Researcher: The target is the ATP synthase epsilon chain from Fusobacterium.

Target sequence: MATSFMVKVVTPTKVVLEQEADFLLVRTTEGDMGILGNHFPLVAALADGQMKIRKDKREKFFRVEGGFIEISNNQVTILSNQAYPQEERVI

Starting binder: PSPPEIFAGVAKFFLSIKNPTPEFVSEVQERLRRMFERDREKFSPEVAANIEEYLGLVGVDAEKAEKKLKLIVKLIEQ

A model of the two together, with the target as the first chain:
């Protein structure tokens, strides 16, 4: 079983997402970043792109437009100009 | 990018937002605090002193906090 961590995505107008994940994929200005539980602390700038969040067998995809990601204490916070859902699938 | 550069980037992003929700404000301010505290030694004494003043104004005087944050960005990027 993968170690879970909390993910929160916040825009200036609302909280877009707040759920557990066992895997998170985001696009940073330096390239794509895959995140698993107990990731070391960091803050990075996000590029416009797709975010994938997986919990168990369900994957959700979001469009994320700019902002920053912060990882700390087994929690991930994304602060973005705009973020919205695209699709979901069961794997 | 260095810790001060990342700090300035987040600060500029925050300063560009018109009428953010209180939760968004709280989240950004908490992230700025954590970034500074984790990498204090990477900031110049002048920038660090100004960040300490900024953190003391959060939740006390929003107008002064905003002005201080703008100064901090300027100091980092000069």
């Amino acid at each position: 079983m993968a170690t879970s961590f909390m993910v929160k995505v916040v825009t200036p107008t609302k909280v877009v997402l707040e759920q557990e994940a066992d895997f998170l994929l985001v696009r940073t200005t330096e390239g794509d970043m895959g995140i698993l539980g107990n990731h070391f602390p960091l803050v990075a700038a996000l590029a416009d792109g797709q975010m994938k969040i997986r919990k168990d067998k369900r994957e959700k995809f979001f469009r994320v437009e700019g902002g920053f990601i912060e990882i700390s204490n087994n929690q991930v916070t994304i602060l973005s100009n705009q973020a919205y859902p695209q699709e979901e699938r069961v794997i | 990018p260095s810790p001060p550069e990342i700090f300035a980037g987040v600060a500029k992003f925050f300063l560009s937002i018109k009428n953010p929700t209180p939760e968004f404000v709280s989240e950004v301010q908490e992230r700025l605090r954590r970034m500074f505290e984790r990498d204090r030694e990477k900031f110049s004494p002048e920038v660090a002193a100004n960040i300490e003043e900024y953190l003391g104004l959060v939740g006390v005087d929003a107008e002064k906090a905003e002005k201080k944050l703008k100064l901090i960005v300027k100091l980092i990027e000069q």

Modeller: All structures and binding outcomes here are computed predictions, not measurements.

Researcher: The first round is G9A, in the binder's first helix, where Gly9 only grazes target Phe68. What happens?

Modeller: The calculation favors it, and it becomes the reference, the design that later mutations build on and are compared with. Ala9 rests against Phe68, and binder Glu27 gains packing against target Lys8. The added methyl probably fills a small gap while steadying the helix.

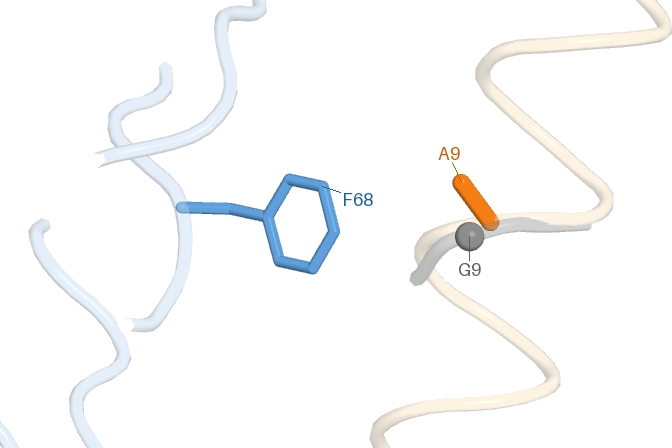
G9A beside target Phe68, with the old residue in gray, the new one in orange and the target in blue. In every panel, a dashed line is a polar contact in that particular model; only those that persist from model to model count as bonds in the text.

Researcher: In the second helix, Glu27 both packs against target Lys8 and forms a salt bridge with it. How does E27A fare?

Modeller: The modelled interaction gets stronger, so Ala27 joins the reference. It loses the bridge and only brushes target Leu79, so the contacts don't explain the gain. Perhaps the long glutamate is costly to hold in place, while alanine suits the helix.

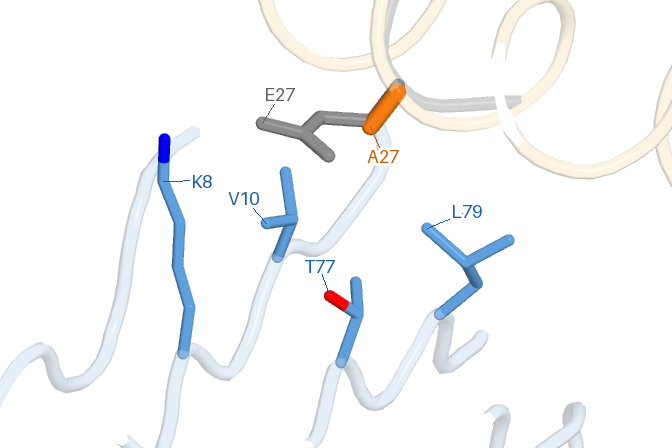
E27A with target Lys8, Val10, Thr77 and Leu79.

Researcher: Its neighbour Val28 leans on target Leu79. What about V28T?

Modeller: It is heavily disfavored by the calculation, and Val28 stays. No reliable bound arrangement emerges. Threonine has nearly valine's shape, so the likely trouble is a polar hydroxyl facing a hydrophobic leucine that offers no hydrogen bond.

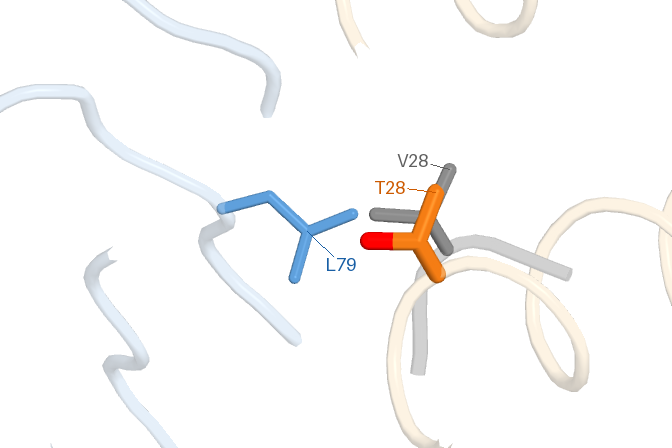
V28T with target Leu79.

Researcher: Phe24, also in the second helix, covers target Val10, Thr11 and Pro12. What does F24L do?

Modeller: The modelled interaction gets far weaker, and the reference stands. The binder cannot be placed with confidence. Leucine is hydrophobic too, but probably cannot replace a broad, flat ring where the target's strand runs into a loop.

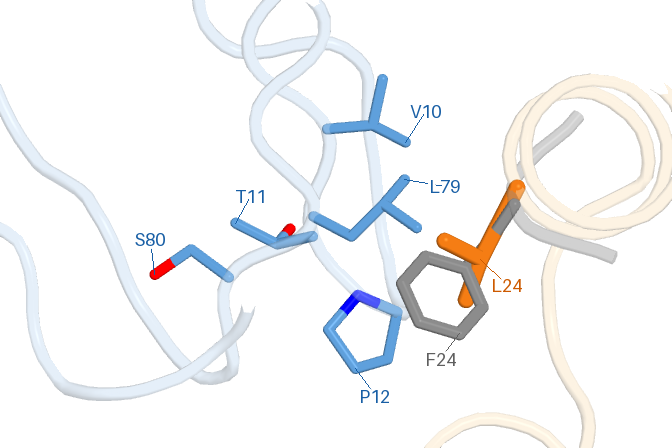
F24L with target Val10, Thr11, Pro12, Leu79 and Ser80.

Researcher: And F24M, replacing that same ring over target Val10 to Pro12?

Modeller: The calculation strongly disfavors it, so Phe24 remains. Again there is no trustworthy placement. Methionine's reach and flexibility do not rescue the site, which suggests that aromatic shape or bulk matters here.

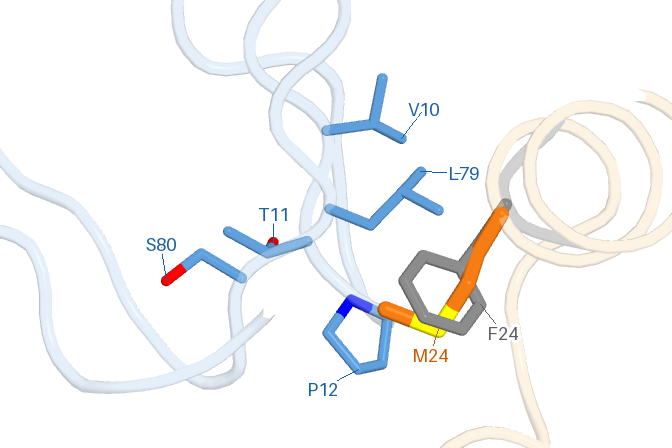
F24M laid onto the reference's pose, with target Val10, Thr11, Pro12, Leu79 and Ser80.

Researcher: In the first helix, Phe13 lies across target Gly67, Phe68, Leu79, Ser80 and Asn81. What comes of F13V?

Modeller: A much weaker modelled interaction, so Phe13 is kept. The complex is too uncertain to read contacts from. Valine is short and branches next to the backbone, so it may both fall short of this patch and unsettle the helix.

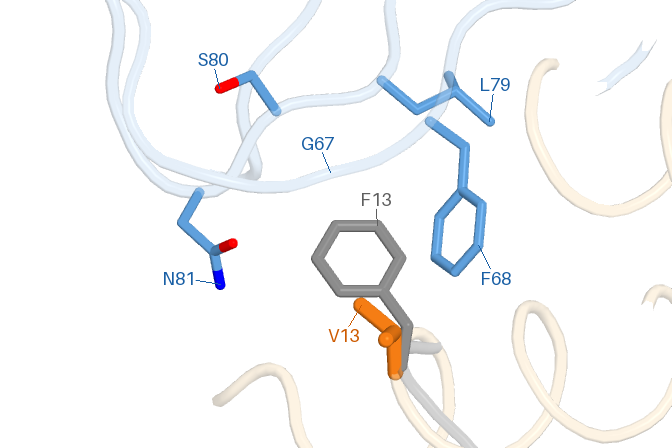
F13V laid onto the reference's pose, with target Gly67, Phe68, Leu79, Ser80 and Asn81.

Researcher: Arg31, in the second helix, touches target Glu70, Thr77 and Leu79, with a salt bridge to Glu70 and a hydrogen bond to Thr77. How about R31M?

Modeller: It is favored by the calculation and enters the reference. Met31 touches the same residues without the polar bonds. Elsewhere, binder Ile6, Phe24 and Arg34 gain packing against target Phe68, Leu79 and Glu70, respectively. Binder Phe13 leaves target Gly67, binder Pro20 leaves target Pro12, and binder Arg34 loses its hydrogen bond to target Ser72. Methionine plausibly covers these strands without the cost of partly burying a charge.

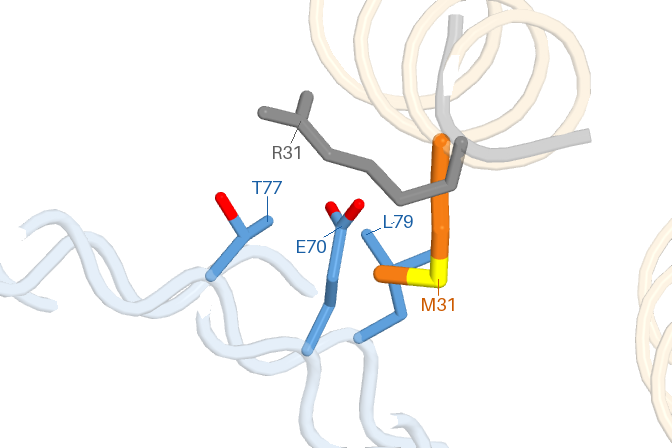
R31M with target Glu70, Thr77 and Leu79.

Researcher: Binder Ala9 sits against target Phe68. What does A9M give?

Modeller: About the same predicted result, so Ala9 stays. Met9 also meets Phe68 and finds no new partner, suggesting that a methyl already supplies what is useful.

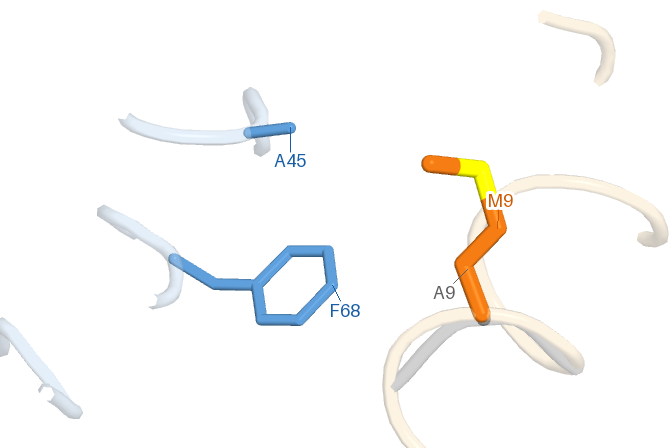
A9M with target Ala45 and Phe68.

Researcher: Arg38, in the second helix, touches target Pro41, pairs with target Glu70 and hydrogen-bonds to target Ser72. What about R38A?

Modeller: The modelled interaction is essentially unchanged, and the reference keeps Arg38. Ala38 has no lasting contact with the target. Arginine's polar bonds may do little more than repay the loss of surrounding water.

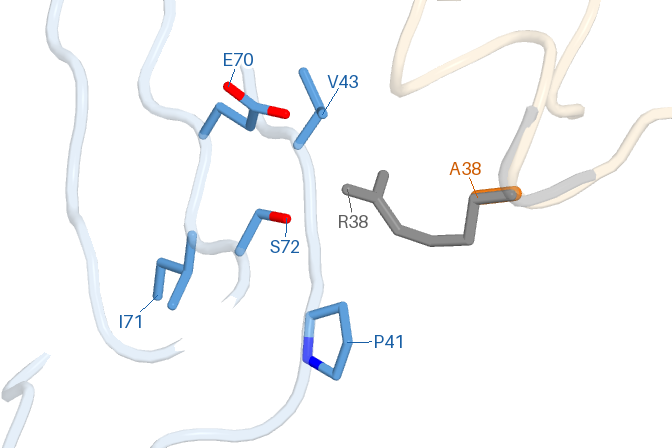
R38A with target Pro41, Val43, Glu70, Ile71 and Ser72.

Researcher: Early in that helix, Glu23 rests on target Val15. Does E23I change anything?

Modeller: The calculation has no real preference, so Glu23 remains. Ile23 still meets Val15, while binder Phe13 trades target Asn81 for Gly67. This spot may be too exposed to reward a hydrophobic side chain.

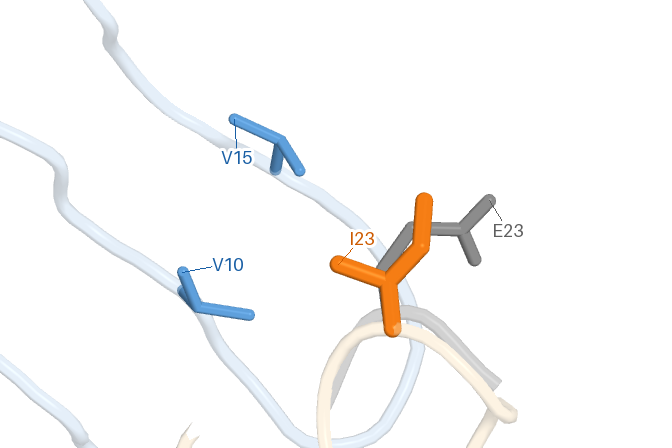
E23I with target Val10 and Val15.

Researcher: What if A9R replaces the binder's methyl against target Phe68 with a long, charged side chain?

Modeller: The prediction comes out level, and Ala9 is retained. Arg9 also lies against Phe68, probably using its hydrocarbon stem and leaving the charge in water.

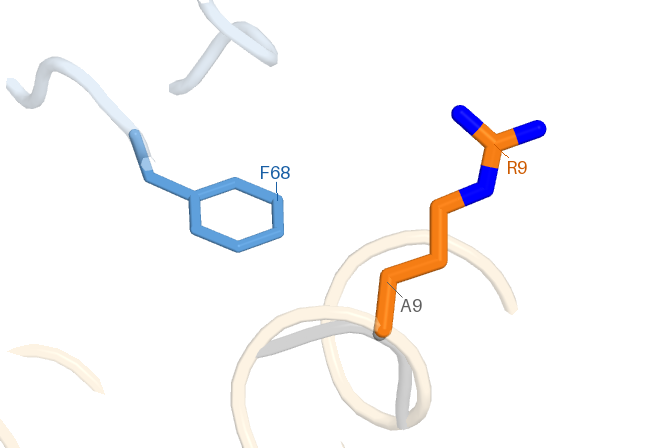
A9R with target Phe68.

Researcher: Binder Phe13 now contacts target Phe68, Leu79, Ser80 and Asn81. How does F13W do?

Modeller: It is neither favored nor disfavored, so Phe13 stays. Trp13 keeps those partners, adds target Gly67 and hydrogen-bonds to Asn81. Binder Pro20 reaches target Pro12, and target Leu79 gains binder Ala27 but loses binder Phe24. The patch seems to have room for a larger ring without needing one.

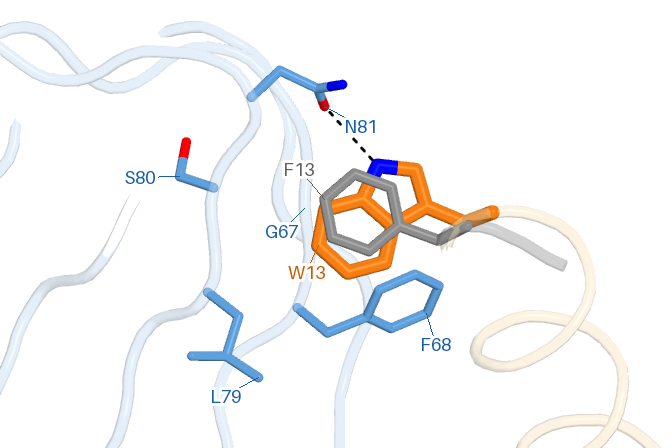
F13W with target Gly67, Phe68, Leu79, Ser80 and Asn81.

Researcher: Thr21, in the binder's loop, touches target Thr13 and shares a backbone hydrogen bond with target Pro12. What follows from T21W?

Modeller: The modelled interaction holds steady, and the reference keeps Thr21. Trp21 preserves that bond, adds one to the backbone of target Thr11, and spreads over target Pro12, Thr13, Lys14 and Val15. Those extra contacts bring no evident gain; perhaps the backbone bond common to both matters more.

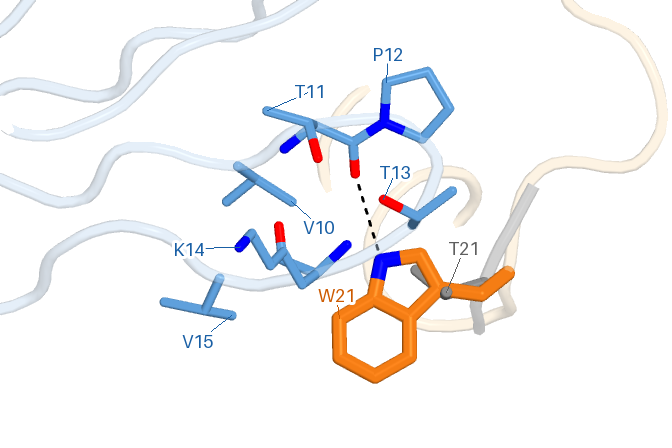
T21W with target Val10 through Val15.

Researcher: Ile6, in the first helix, meets target Val43 and Phe68. And I6M?

Modeller: The calculation rates them alike, leaving Ile6 in place. Met6 touches the same pair, so either hydrophobic shape appears to serve.

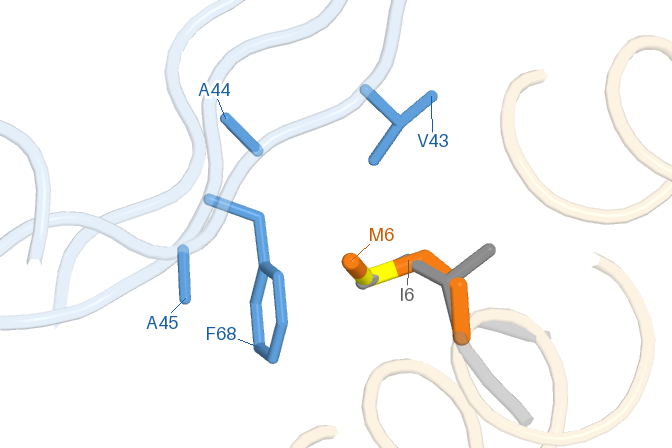
I6M with target Val43, Ala44, Ala45 and Phe68.

Researcher: Binder Ala27 only skims target Val10 and Leu79. What does A27D do?

Modeller: Predicted binding hardly moves, and Ala27 stays. Asp27 and binder Glu23 both form salt bridges with target Lys8. Binder Phe13 swaps target Asn81 for Gly67, and binder Arg34 loses packing against target Glu70. Since aspartate is tolerated, glutamate's earlier disadvantage probably isn't charge alone.

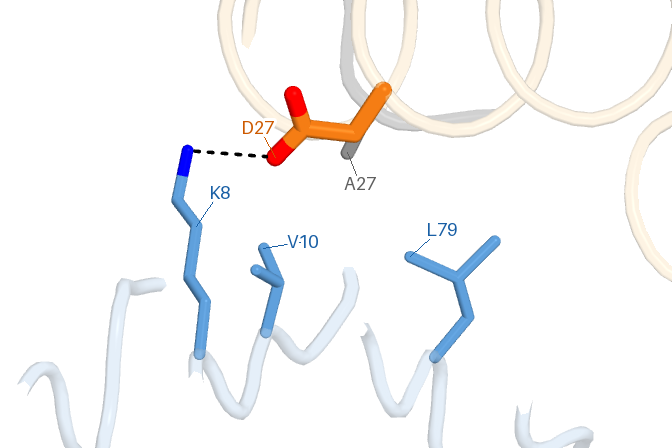
A27D with target Lys8, Val10 and Leu79.

Researcher: F13L removes the binder ring that lies on target Phe68, Leu79, Ser80 and Asn81. What is the result?

Modeller: The modelled interaction is about as strong as before, and Phe13 remains. Leu13 keeps only Phe68, which binder Ile6 no longer reaches. A ring thus seems optional here. Leucine may succeed where valine does not because it is longer and better suited to a helix.

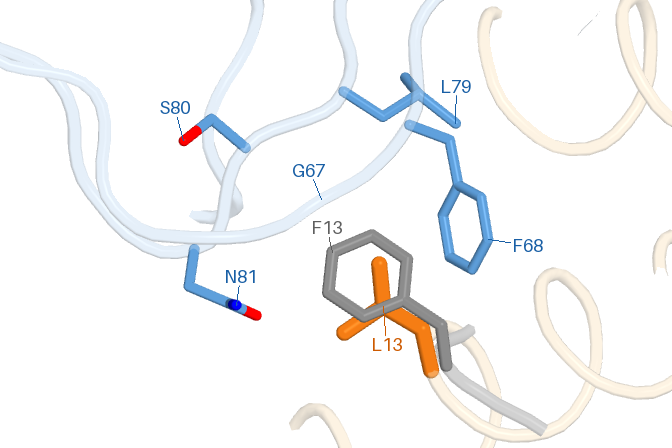
F13L with target Gly67, Phe68, Leu79, Ser80 and Asn81.

Researcher: R38E reverses the charge of the binder arginine that contacts target Pro41, Glu70 and Ser72. How does it fare?

Modeller: The calculation is indifferent, so Arg38 stays. Glu38 keeps Pro41 but loses the polar bonds, and binder Ile6 parts from target Phe68. As with alanine, this suggests that charge here contributes little.

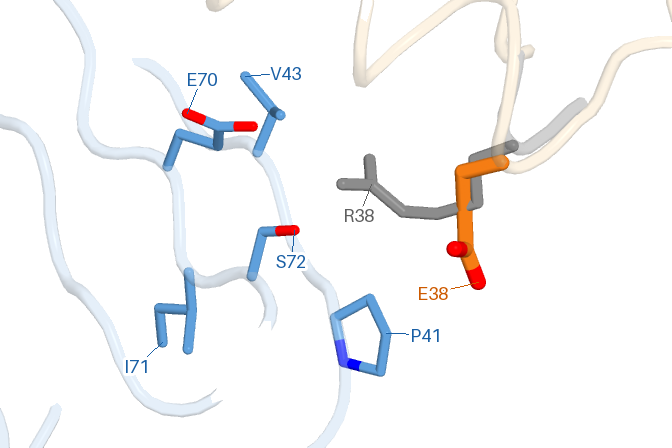
R38E with target Pro41, Val43, Glu70, Ile71 and Ser72.

Researcher: Asn19, in the binder's loop, makes only glancing contact with target Pro12. What about N19G?

Modeller: There is no appreciable predicted change, and Asn19 is kept. Gly19 is just as marginal to Pro12, so the side chain probably does little for the interface.

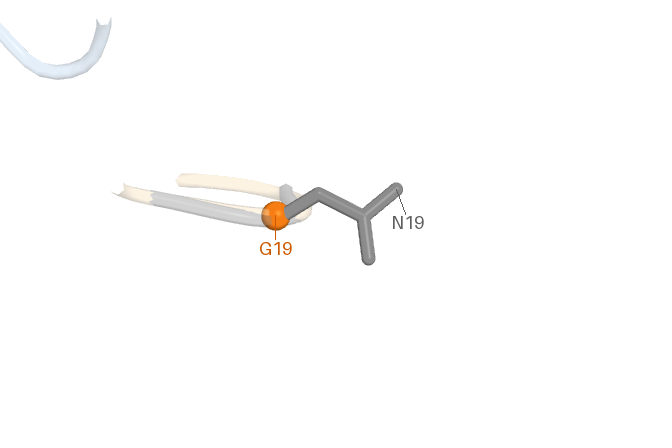
N19G, with no target residue near enough to draw.

Researcher: And N19D, at that same light contact with target Pro12?

Modeller: The modelled interaction stays much the same, and the reference stands. Asp19 also just grazes Pro12, and its charge is presumably too far from the target to count.

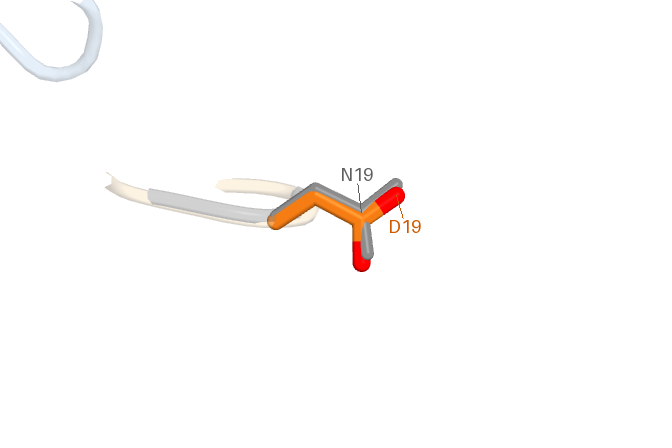
N19D, with no target residue within drawing range.

Researcher: Which design is best overall?

Modeller: The one carrying G9A, E27A and R31M. The calculation favors it over the start by a wide margin, and its interface is confidently predicted.

Final binder: PSPPEIFAAVAKFFLSIKNPTPEFVSAVQEMLRRMFERDREKFSPEVAANIEEYLGLVGVDAEKAEKKLKLIVKLIEQ

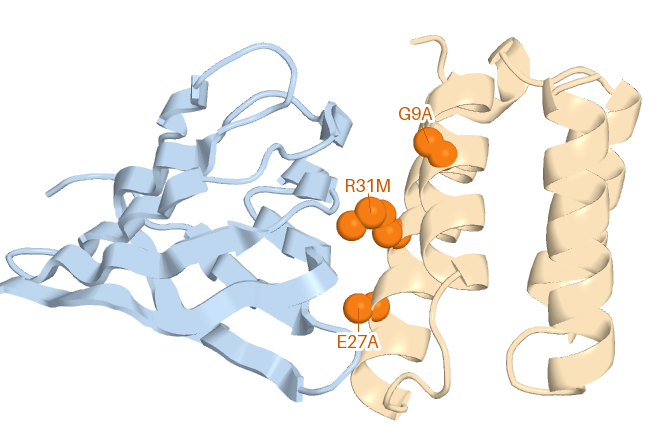
The final complex, with the target in pale blue, the binder in pale orange, and the side chains changed by G9A, E27A and R31M as orange spheres.

Researcher: What does this target want from a binder?

Modeller: The predictions favor hydrophobic coverage of the target's strands around Phe68 and Leu79, extending to its Pro12 loop. On the binder, that means phenylalanine at 24, nonpolar valine at 28, and a sizeable hydrophobic residue at 13, whether phenylalanine, tryptophan or leucine. They prefer methionine to arginine at 31, alanine to glycine at 9, and alanine to glutamate at 27.

Around that core, binder Ile6, Val10 and Met35 cover target Val43 and Phe68, binder Thr21 bonds through its backbone to target Pro12, and binder Arg34 pairs with target Glu70, though binder positions 10, 34 and 35 are untested. Extra bulk at binder 9 or 21 and added salt bridges to target Lys8 bring no predicted gain, while binder 19, 23 and 38 tolerate the mutations tried. The predictions argue against leucine or methionine at binder 24, threonine at 28 and valine at 13.